Fitting a nanobody to a bacterial nucleotidyl transferase domain

How do you cover an oily patch of protein while accommodating the charges around it? Our target, a bacterial polymerase nucleotidyl transferase domain-containing protein, poses that problem: the site mixes phenylalanines, prolines and aliphatic side chains with acidic residues.

The target sequence is: MKQASSLGKSRPKVSVLDFTFDEIREFLAAGLKNRNVEKAYIAGSVASGGAGAWSDIDLVVIKKTATPFPERPFEFVGLFDLGVPLDILVYTPEEIARMDANPTAFWRDVQKKWVRIV

Our starting binder, a nanobody, is: QVQLVESGGGLVQAGGSLRLSCAASGSSVSINIMGWYRQAPGKERELVAAISSSGRTEYADSVKGRFTISRDNAKNTVYLQMNSLKPEDTAVYYCNFLEFRPSGPGGSFKSYWGKGTPVTVSS

Modelled complex:
Amino acid sequence: MKQASSLGKSRPKVSVLDFTFDEIREFLAAGLKNRNVEKAYIAGSVASGGAGAWSDIDLVVIKKTATPFPERPFEFVGLFDLGVPLDILVYTPEEIARMDANPTAFWRDVQKKWVRIV
Amino acid sequence: QVQLVESGGGLVQAGGSLRLSCAASGSSVSINIMGWYRQAPGKERELVAAISSSGRTEYADSVKGRFTISRDNAKNTVYLQMNSLKPEDTAVYYCNFLEFRPSGPGGSFKSYWGKGTPVTVSS
């Protein structure tokens, strides 16, 4: 089995392409277990099937929390065990309701092909 | 482009201590999370410890009471003090940097990884 070589840093050592969607889903769902997560979704190119070697996993988490927005992903740092780039957005149910009522282009786009995992 | 440089690994006898350092360069973002993950041969990578730019810390159960994570925000440098080392702590230790990025109505964290620094604990 011959490992393909490419110029310089053409792909990361660990990539979304090294995993099936089900492997990613199961890993993320397991890491969200017992953390009072109401809902969670995989979004972006991994969910839509357009992921390339450098793509991030986009994870949207919905839970009640008093934690300020920039600090919310901290409790989920264990998810980075997978070694793939991961973007975690944590919203409260109230924030989701407001975004649903007045969706930005960002929010409409995120929801187009997202896949519920919790 | 963020670059991470780990140092401080090596060979140590059980019961000994090591101090790992990791300096992040190429980011001016003040909101970030830095951490240490490890991977032993034949095992999955696991979180060891993490620290936010506000000083909040988390530890794996297996290292609580023995390892201490700390950081110098001015240098974007994270440290891992590893005391009472055991053969089970043998692994490659990877530095991780989570850079806050504005995204949509809030933001997210973009992850970066170091090359790793090997730690071997002999019995």
């Amino acid at each position: 089995m011959k490992q393909a070589s490419s110029l310089g840093k053409s792909r990361p050592k660990v990539s979304v392409l090294d995993f099936t969607f089900d492997e990613i889903r199961e890993f993320l769902a397991a890491g969200l277990k017992n953390r009072n997560v109401e809902k969670a979704y995989i979004a972006g190119s991994v969910a839509s099937g357009g992921a390339g070697a450098w793509s991030d996993i986009d994870l949207v988490v919905i839970k009640k929390t008093a934690t300020p927005f920039p600090e919310r992903p901290f409790e989920f740092v264990g998810l980075f065990d997978l070694g793939v780039p991961l973007d975690i957005l944590v919203y409260t149910p109230e924030e989701i309701a407001r975004m649903d009522a007045n969706p930005t282009a960002f929010w409409r786009d995120v929801q187009k092909k997202w896949v519920r995992i919790v | 482009q963020v670059q991470l440089v780990e140092s401080g690994g090596g060979l140590v006898q059980a019961g000994g201590s090591l101090r790992l350092s990791c300096a992040a360069s190429g980011s001016s973002v003040s909101i970030n999370i830095m951490g240490w993950y490890r991977q032993a041969p034949g095992k999955e990578r696991e979180l060891v410890a993490a620290i936010s730019s506000s000083g909040r810390t988390e530890y794996a159960d297996s290292v609580k009471g023995r390892f201490t994570i700390s950081r110098d925000n001015a240098k974007n440098t994270v440290y891992l003090q590893m005391n009472s080392l055991k053969p089970e702590d043998t692994a490659v230790y990877y530095c991780n940097f989570l850079e806050f990025r504005p995204s949509g109505p809030g933001g997210s964290f973009k992850s970066y990884w170091g090359k790793g620094t090997p730690v071997t604990v002999s019995s």

Numbering runs sequentially along each chain and follows no antibody convention. Every structure and every effect on binding here comes from computation, with no experiment behind it. Each design is made from, and compared with, the best so far, which we call the incumbent.

Design 1. We begin with Ser108Tyr, which is predicted to help binding. Serine at this CDR3 position touches the target's Leu89, while tyrosine also reaches Asp87 on the same strand. Next door, binder Phe109 gains a backbone-to-backbone hydrogen bond with target Ile88, although some packing is lost elsewhere. The broad ring plausibly helps settle the loop along the strand, and this design becomes the incumbent.

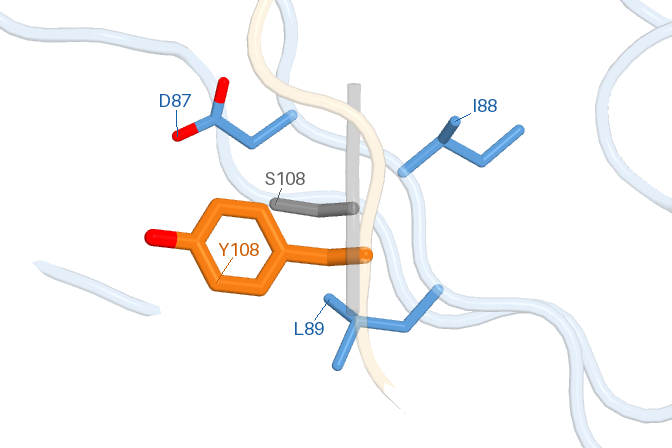
Ser108Tyr is shown beside target Asp87, Ile88 and Leu89, with the old side chain gray, the new one orange and target residues blue. Each close-up shows one of several predicted models, with close polar atoms joined by dashes; the text goes by what most predictions agree on, which may be fewer bonds.

Design 2. With Arg56Lys, predicted binding stays put. In CDR2, either side chain rests against the target's Phe74, so one long, positively charged residue apparently stands in for the other. The incumbent keeps its arginine.

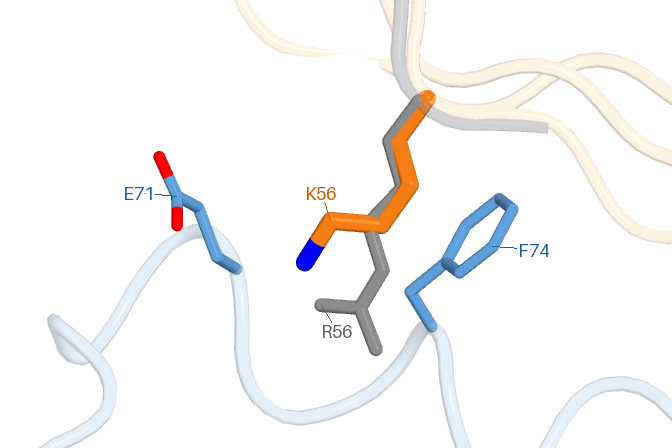
Arg56Lys is shown with target Glu71 and Phe74.

Design 3. For the Gly107Ser + Ser111Gly variant, the computed strength of binding shrinks sharply. In the incumbent's CDR3, Gly107 only grazes the target, whereas Ser111 lies against target Phe80 and hydrogen-bonds to the backbone of Leu86. The variant cannot be placed reliably on the target. Losing the Ser111 hydroxyl and loosening the backbone could be responsible, but we cannot separate the two substitutions, and neither is kept.

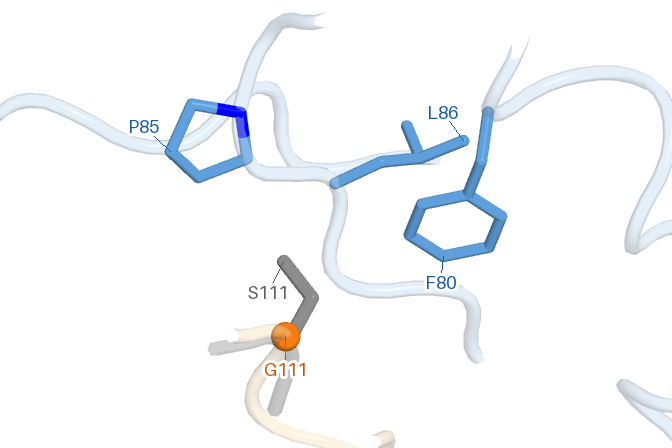
Ser111Gly is shown with target Phe80, Pro85 and Leu86.

Design 4. Gly107Arg is predicted to be strongly affinity-enhancing. Where glycine hardly reaches the target's Phe69, Leu89 and Tyr91, arginine lies against Phe69. Its long chain and flat, charged tip suit an aromatic surface, and the acidic surroundings may welcome the charge. Elsewhere, binder Arg45 replaces Tyr37 against target Asp81, and binder Pro105 leaves target Met99. This is our new incumbent.

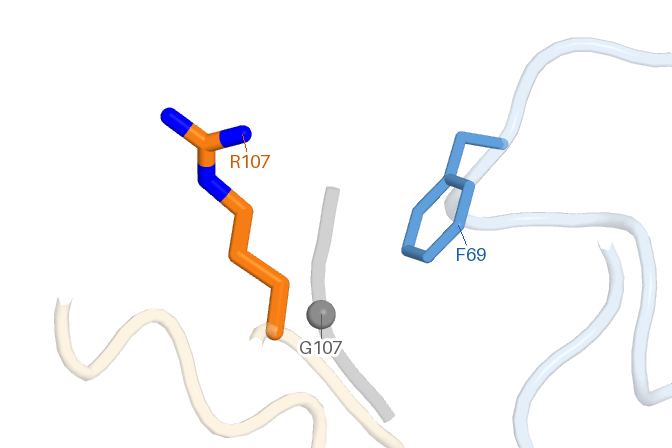
Gly107Arg is shown next to target Phe69.

Design 5. Under Lys110Tyr + Ser111Val, modelled affinity moves steeply downward. The incumbent's Lys110 forms a salt bridge with target Asp56, and its Ser111 hydrogen-bonds to target Leu86 and Asp87. Tyrosine removes the charge, and valine replaces a small hydroxyl-bearing side chain with a branched hydrocarbon. Either might matter, but there is no trustworthy structure to consult. The incumbent stands.

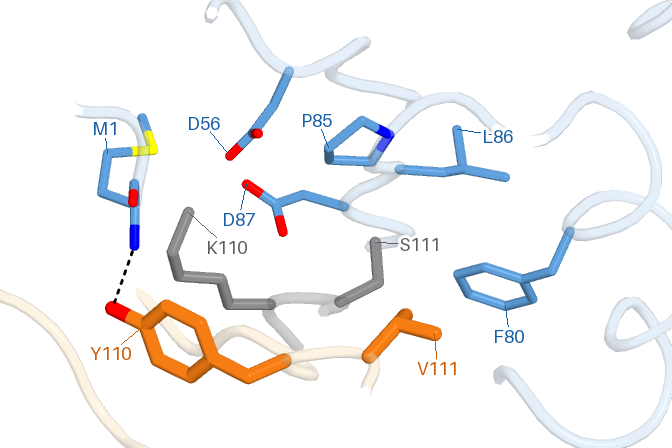
Lys110Tyr + Ser111Val is shown with target residues including Asp56, Phe80, Leu86 and Asp87.

Design 6. Next we evaluate Ile51Pro + Arg107Ser, which is expected to hurt binding badly. No dependable complex emerges. Serine is probably too short to reproduce arginine's contact with target Phe69. Binder Ile51 scarcely meets target Phe74, but proline there could distort the backbone leading into CDR2. The cause remains unresolved, and both substitutions are dropped.

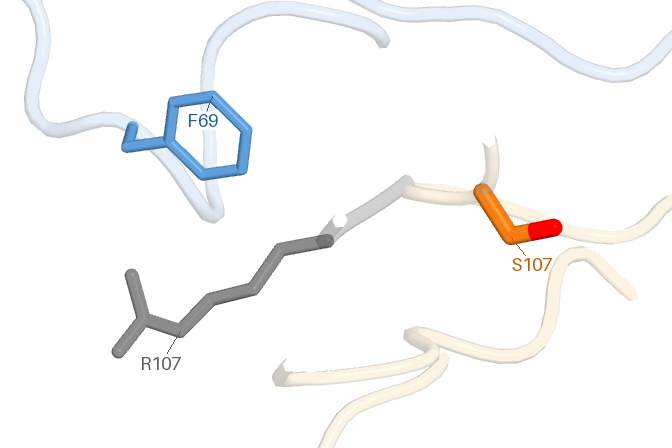
Arg107Ser is shown near target Phe69, with the variant laid onto the earlier design's pose.

Design 7. With Ile33Val, computed binding stays about where it was. Isoleucine in CDR1 touches the target's Pro73 and Phe74, while the shorter valine keeps only Phe74. Binder Leu98 picks up the contact with Pro73, among other gains and losses that may cancel out. We retain Ile33.

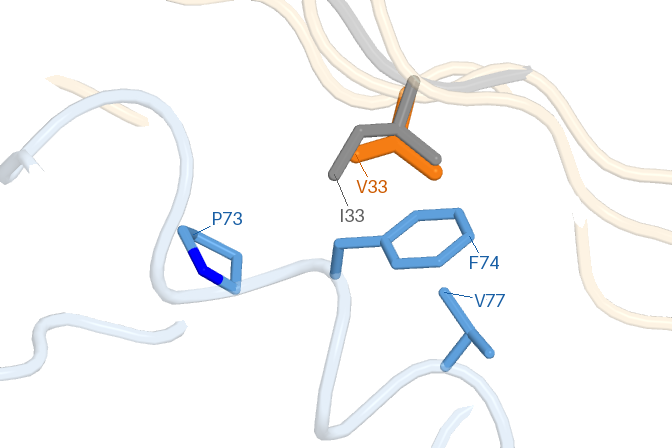
Ile33Val is shown with target Pro73, Phe74 and Val77.

Design 8. For Tyr108Gly + Phe109Leu, the predicted strength of binding shrinks greatly. In the incumbent, Tyr108 covers target Asp87 and Leu89, while Phe109 sits on target Pro70 and Pro73 and pairs its backbone with Ile88. With both rings gone, the binding arrangement becomes uncertain. Lost packing is a reasonable explanation, though we cannot apportion it, and the incumbent remains.

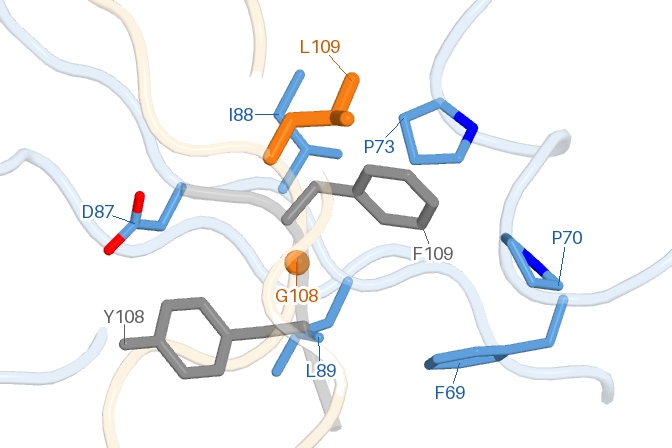
Tyr108Gly + Phe109Leu is shown with target Phe69, Pro70, Pro73 and Asp87 through Leu89.

Design 9. Phe109Lys is modelled as severely affinity-lowering. Here the ring that covers target Pro70 and Pro73 is replaced on its own, and no convincing bound structure results. Lysine could in principle make the same backbone bond to target Ile88, so the likelier trouble is putting a charge where a hydrophobic ring fits. Phe109 stays.

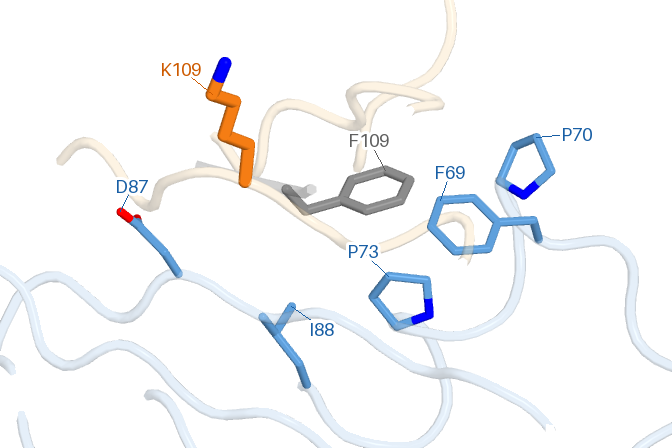
Phe109Lys is overlaid on the earlier design's pose, near target Phe69, Pro70, Pro73 and Ile88.

Design 10. Under Ser52Leu, predicted affinity hardly moves. This CDR2 serine touches target Phe74, and leucine extends to Glu71 as well. However, binder Ser54 loses its hydrogen bond to that glutamate, and other contacts shift in both directions. The added packing seems to bring no net benefit, so we keep serine.

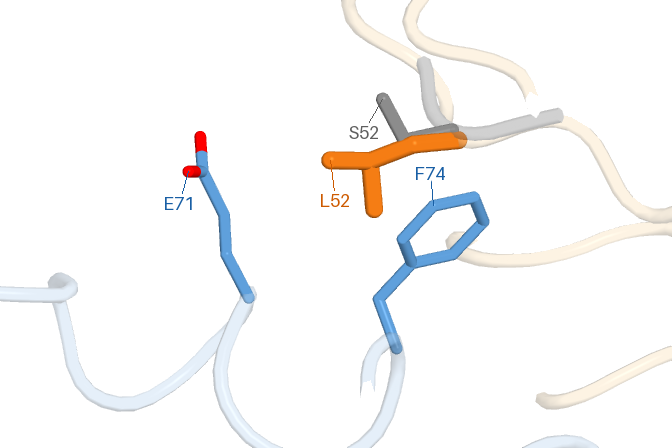
Ser52Leu is shown with target Glu71 and Phe74.

Design 11. We turn to Lys110Arg, which neither helps nor hurts computed binding. Lysine's salt bridge to target Asp56 disappears, and the new arginine only brushes target Asp87. Meanwhile, binder Arg107 leaves target Phe69 to pair with Asp56 and Asp58, and binder Tyr108 moves onto Phe69. The loop appears to compensate by redistributing its contacts. The incumbent is unchanged.

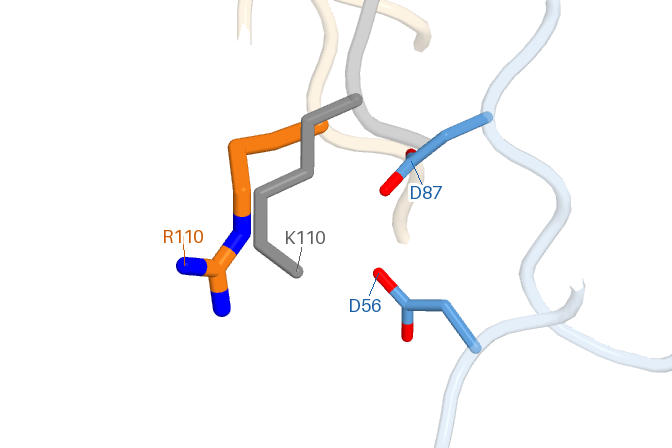
Lys110Arg is shown with target Asp56 and Asp87.

Design 12. With Ile33Arg, predicted binding goes far down. Isoleucine nestles against the target's Pro73 and Phe74, whereas the arginine variant has no reliable placement. Since valine is tolerated, we can infer that this spot suits a compact hydrophobic residue and has trouble housing a long, charged one. The substitution is discarded.

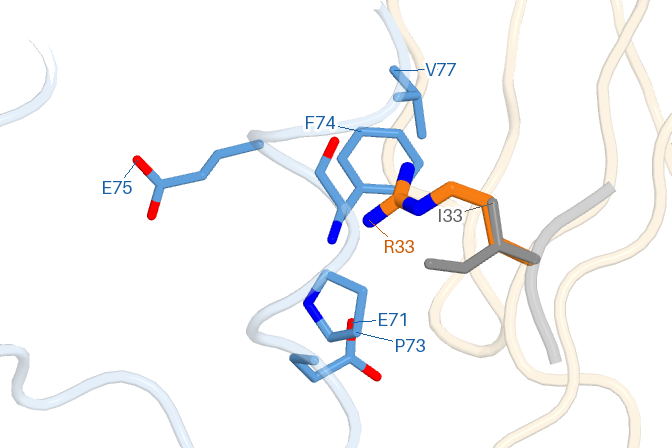
Ile33Arg is superimposed on the earlier design's pose, near target Glu71, Pro73, Phe74, Glu75 and Val77.

Design 13. For Arg56Asn, the modelled strength of binding persists. Asparagine still meets target Phe74, although binder Arg45 loses touch with target Asp81. Taken with the lysine result, this suggests that position 56 needs neither great length nor a positive charge. We stay with the incumbent.

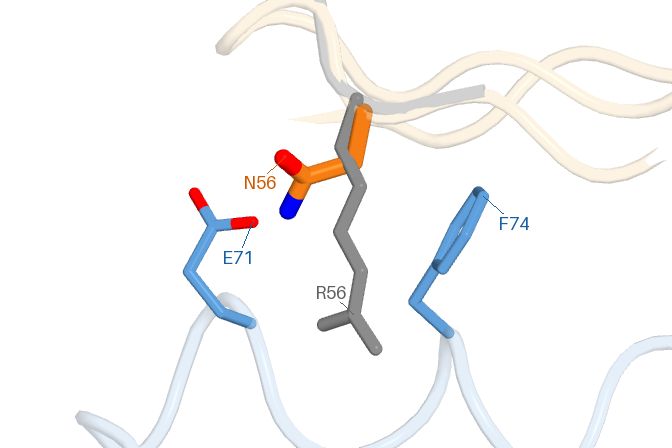
Arg56Asn is shown with target Glu71 and Phe74.

Design 14. Glu58Lys + Phe100Gln is predicted to be affinity-enhancing. In CDR2, lysine keeps glutamate's contact with target Phe74 and adds a hydrogen bond to its backbone. In CDR3, glutamine touches target Phe69, as phenylalanine does. Binder Ser52, Ser53 and Ser54 gain hydrogen bonds to target Glu71, while Ile31, Ile33 and Ala50 of the binder give up some packing. Reversing a negative charge near an acidic helix may help, but neither substitution is tested alone. Both enter the new incumbent.

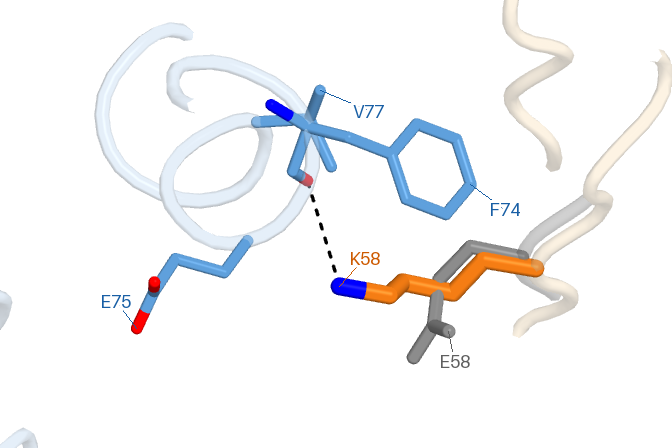
Glu58Lys is shown with target Phe74, Glu75 and Val77.

Design 15. Under Lys58Tyr, expected affinity moves sharply downward. Tyrosine keeps contact with target Phe74 and reaches Val77, but the positive charge and the hydrogen bond to the Phe74 backbone are gone. Extra hydrophobic contact appears to be a poor exchange, and lysine stays.

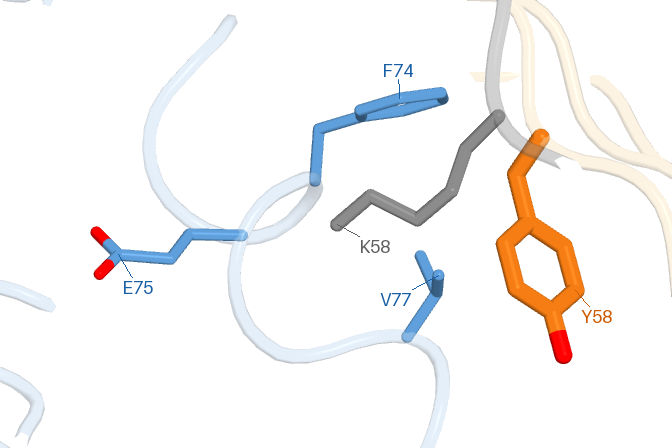
Lys58Tyr is shown beside target Phe74, Glu75 and Val77.

Design 16. We evaluate Lys58Leu, which is predicted to hurt binding severely. Leucine's side chain cannot donate lysine's hydrogen bond to target Phe74, and the variant yields no credible complex. Glutamate also lacks that bond yet serves in earlier incumbents, so the broader preference may be for a flexible side chain with a polar tip. The incumbent holds.

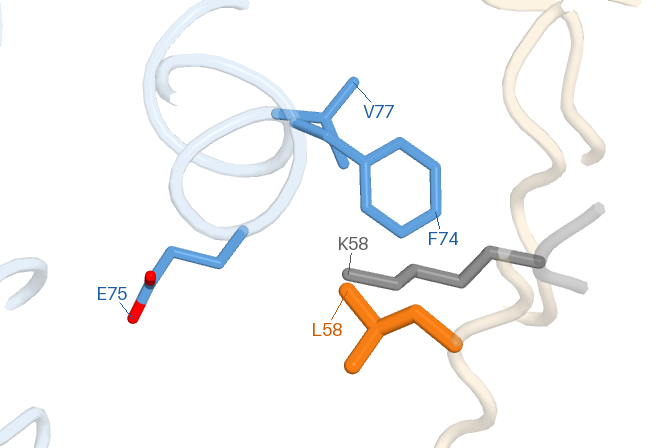
Lys58Leu is shown near target Phe74, Glu75 and Val77.

The best overall is design 14, carrying Glu58Lys + Phe100Gln + Gly107Arg + Ser108Tyr. It is predicted to bind far better than the starting nanobody, and its interface is modelled with confidence.

Its sequence is: QVQLVESGGGLVQAGGSLRLSCAASGSSVSINIMGWYRQAPGKERELVAAISSSGRTKYADSVKGRFTISRDNAKNTVYLQMNSLKPEDTAVYYCNFLEQRPSGPGRYFKSYWGKGTPVTVSS

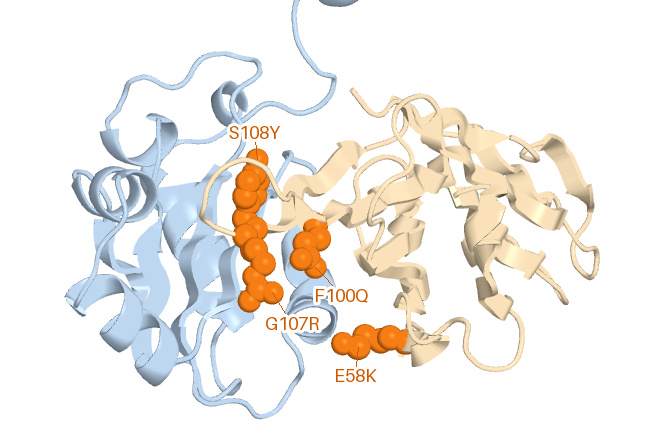
The whole final complex is shown with the target pale blue, the binder pale orange and the side chains that differ from the start as orange spheres.

So what does this target want? The predictions favor a CDR3 that follows the target strand from Leu86 to Leu89, with arginine at 107 against target Phe69, tyrosine at 108 over the strand and phenylalanine at 109 on the target's prolines. Lysine or arginine serves at 110, and serine at 111 supplies a hydrogen bond, although the evidence for needing these features comes from paired substitutions. Alongside, binder Tyr37, Leu98 and Trp113 cover target Phe80, though none is varied here.

Around target Phe74, the predictions favor a compact hydrophobic residue at binder position 33 and lysine at 58, with CDR2 serines bonding to target Glu71 and some freedom at 52 and 56. They argue against a long, charged side chain at 33 or 109, against tyrosine or leucine at 58, and against stripping the rings from 108 and 109 together.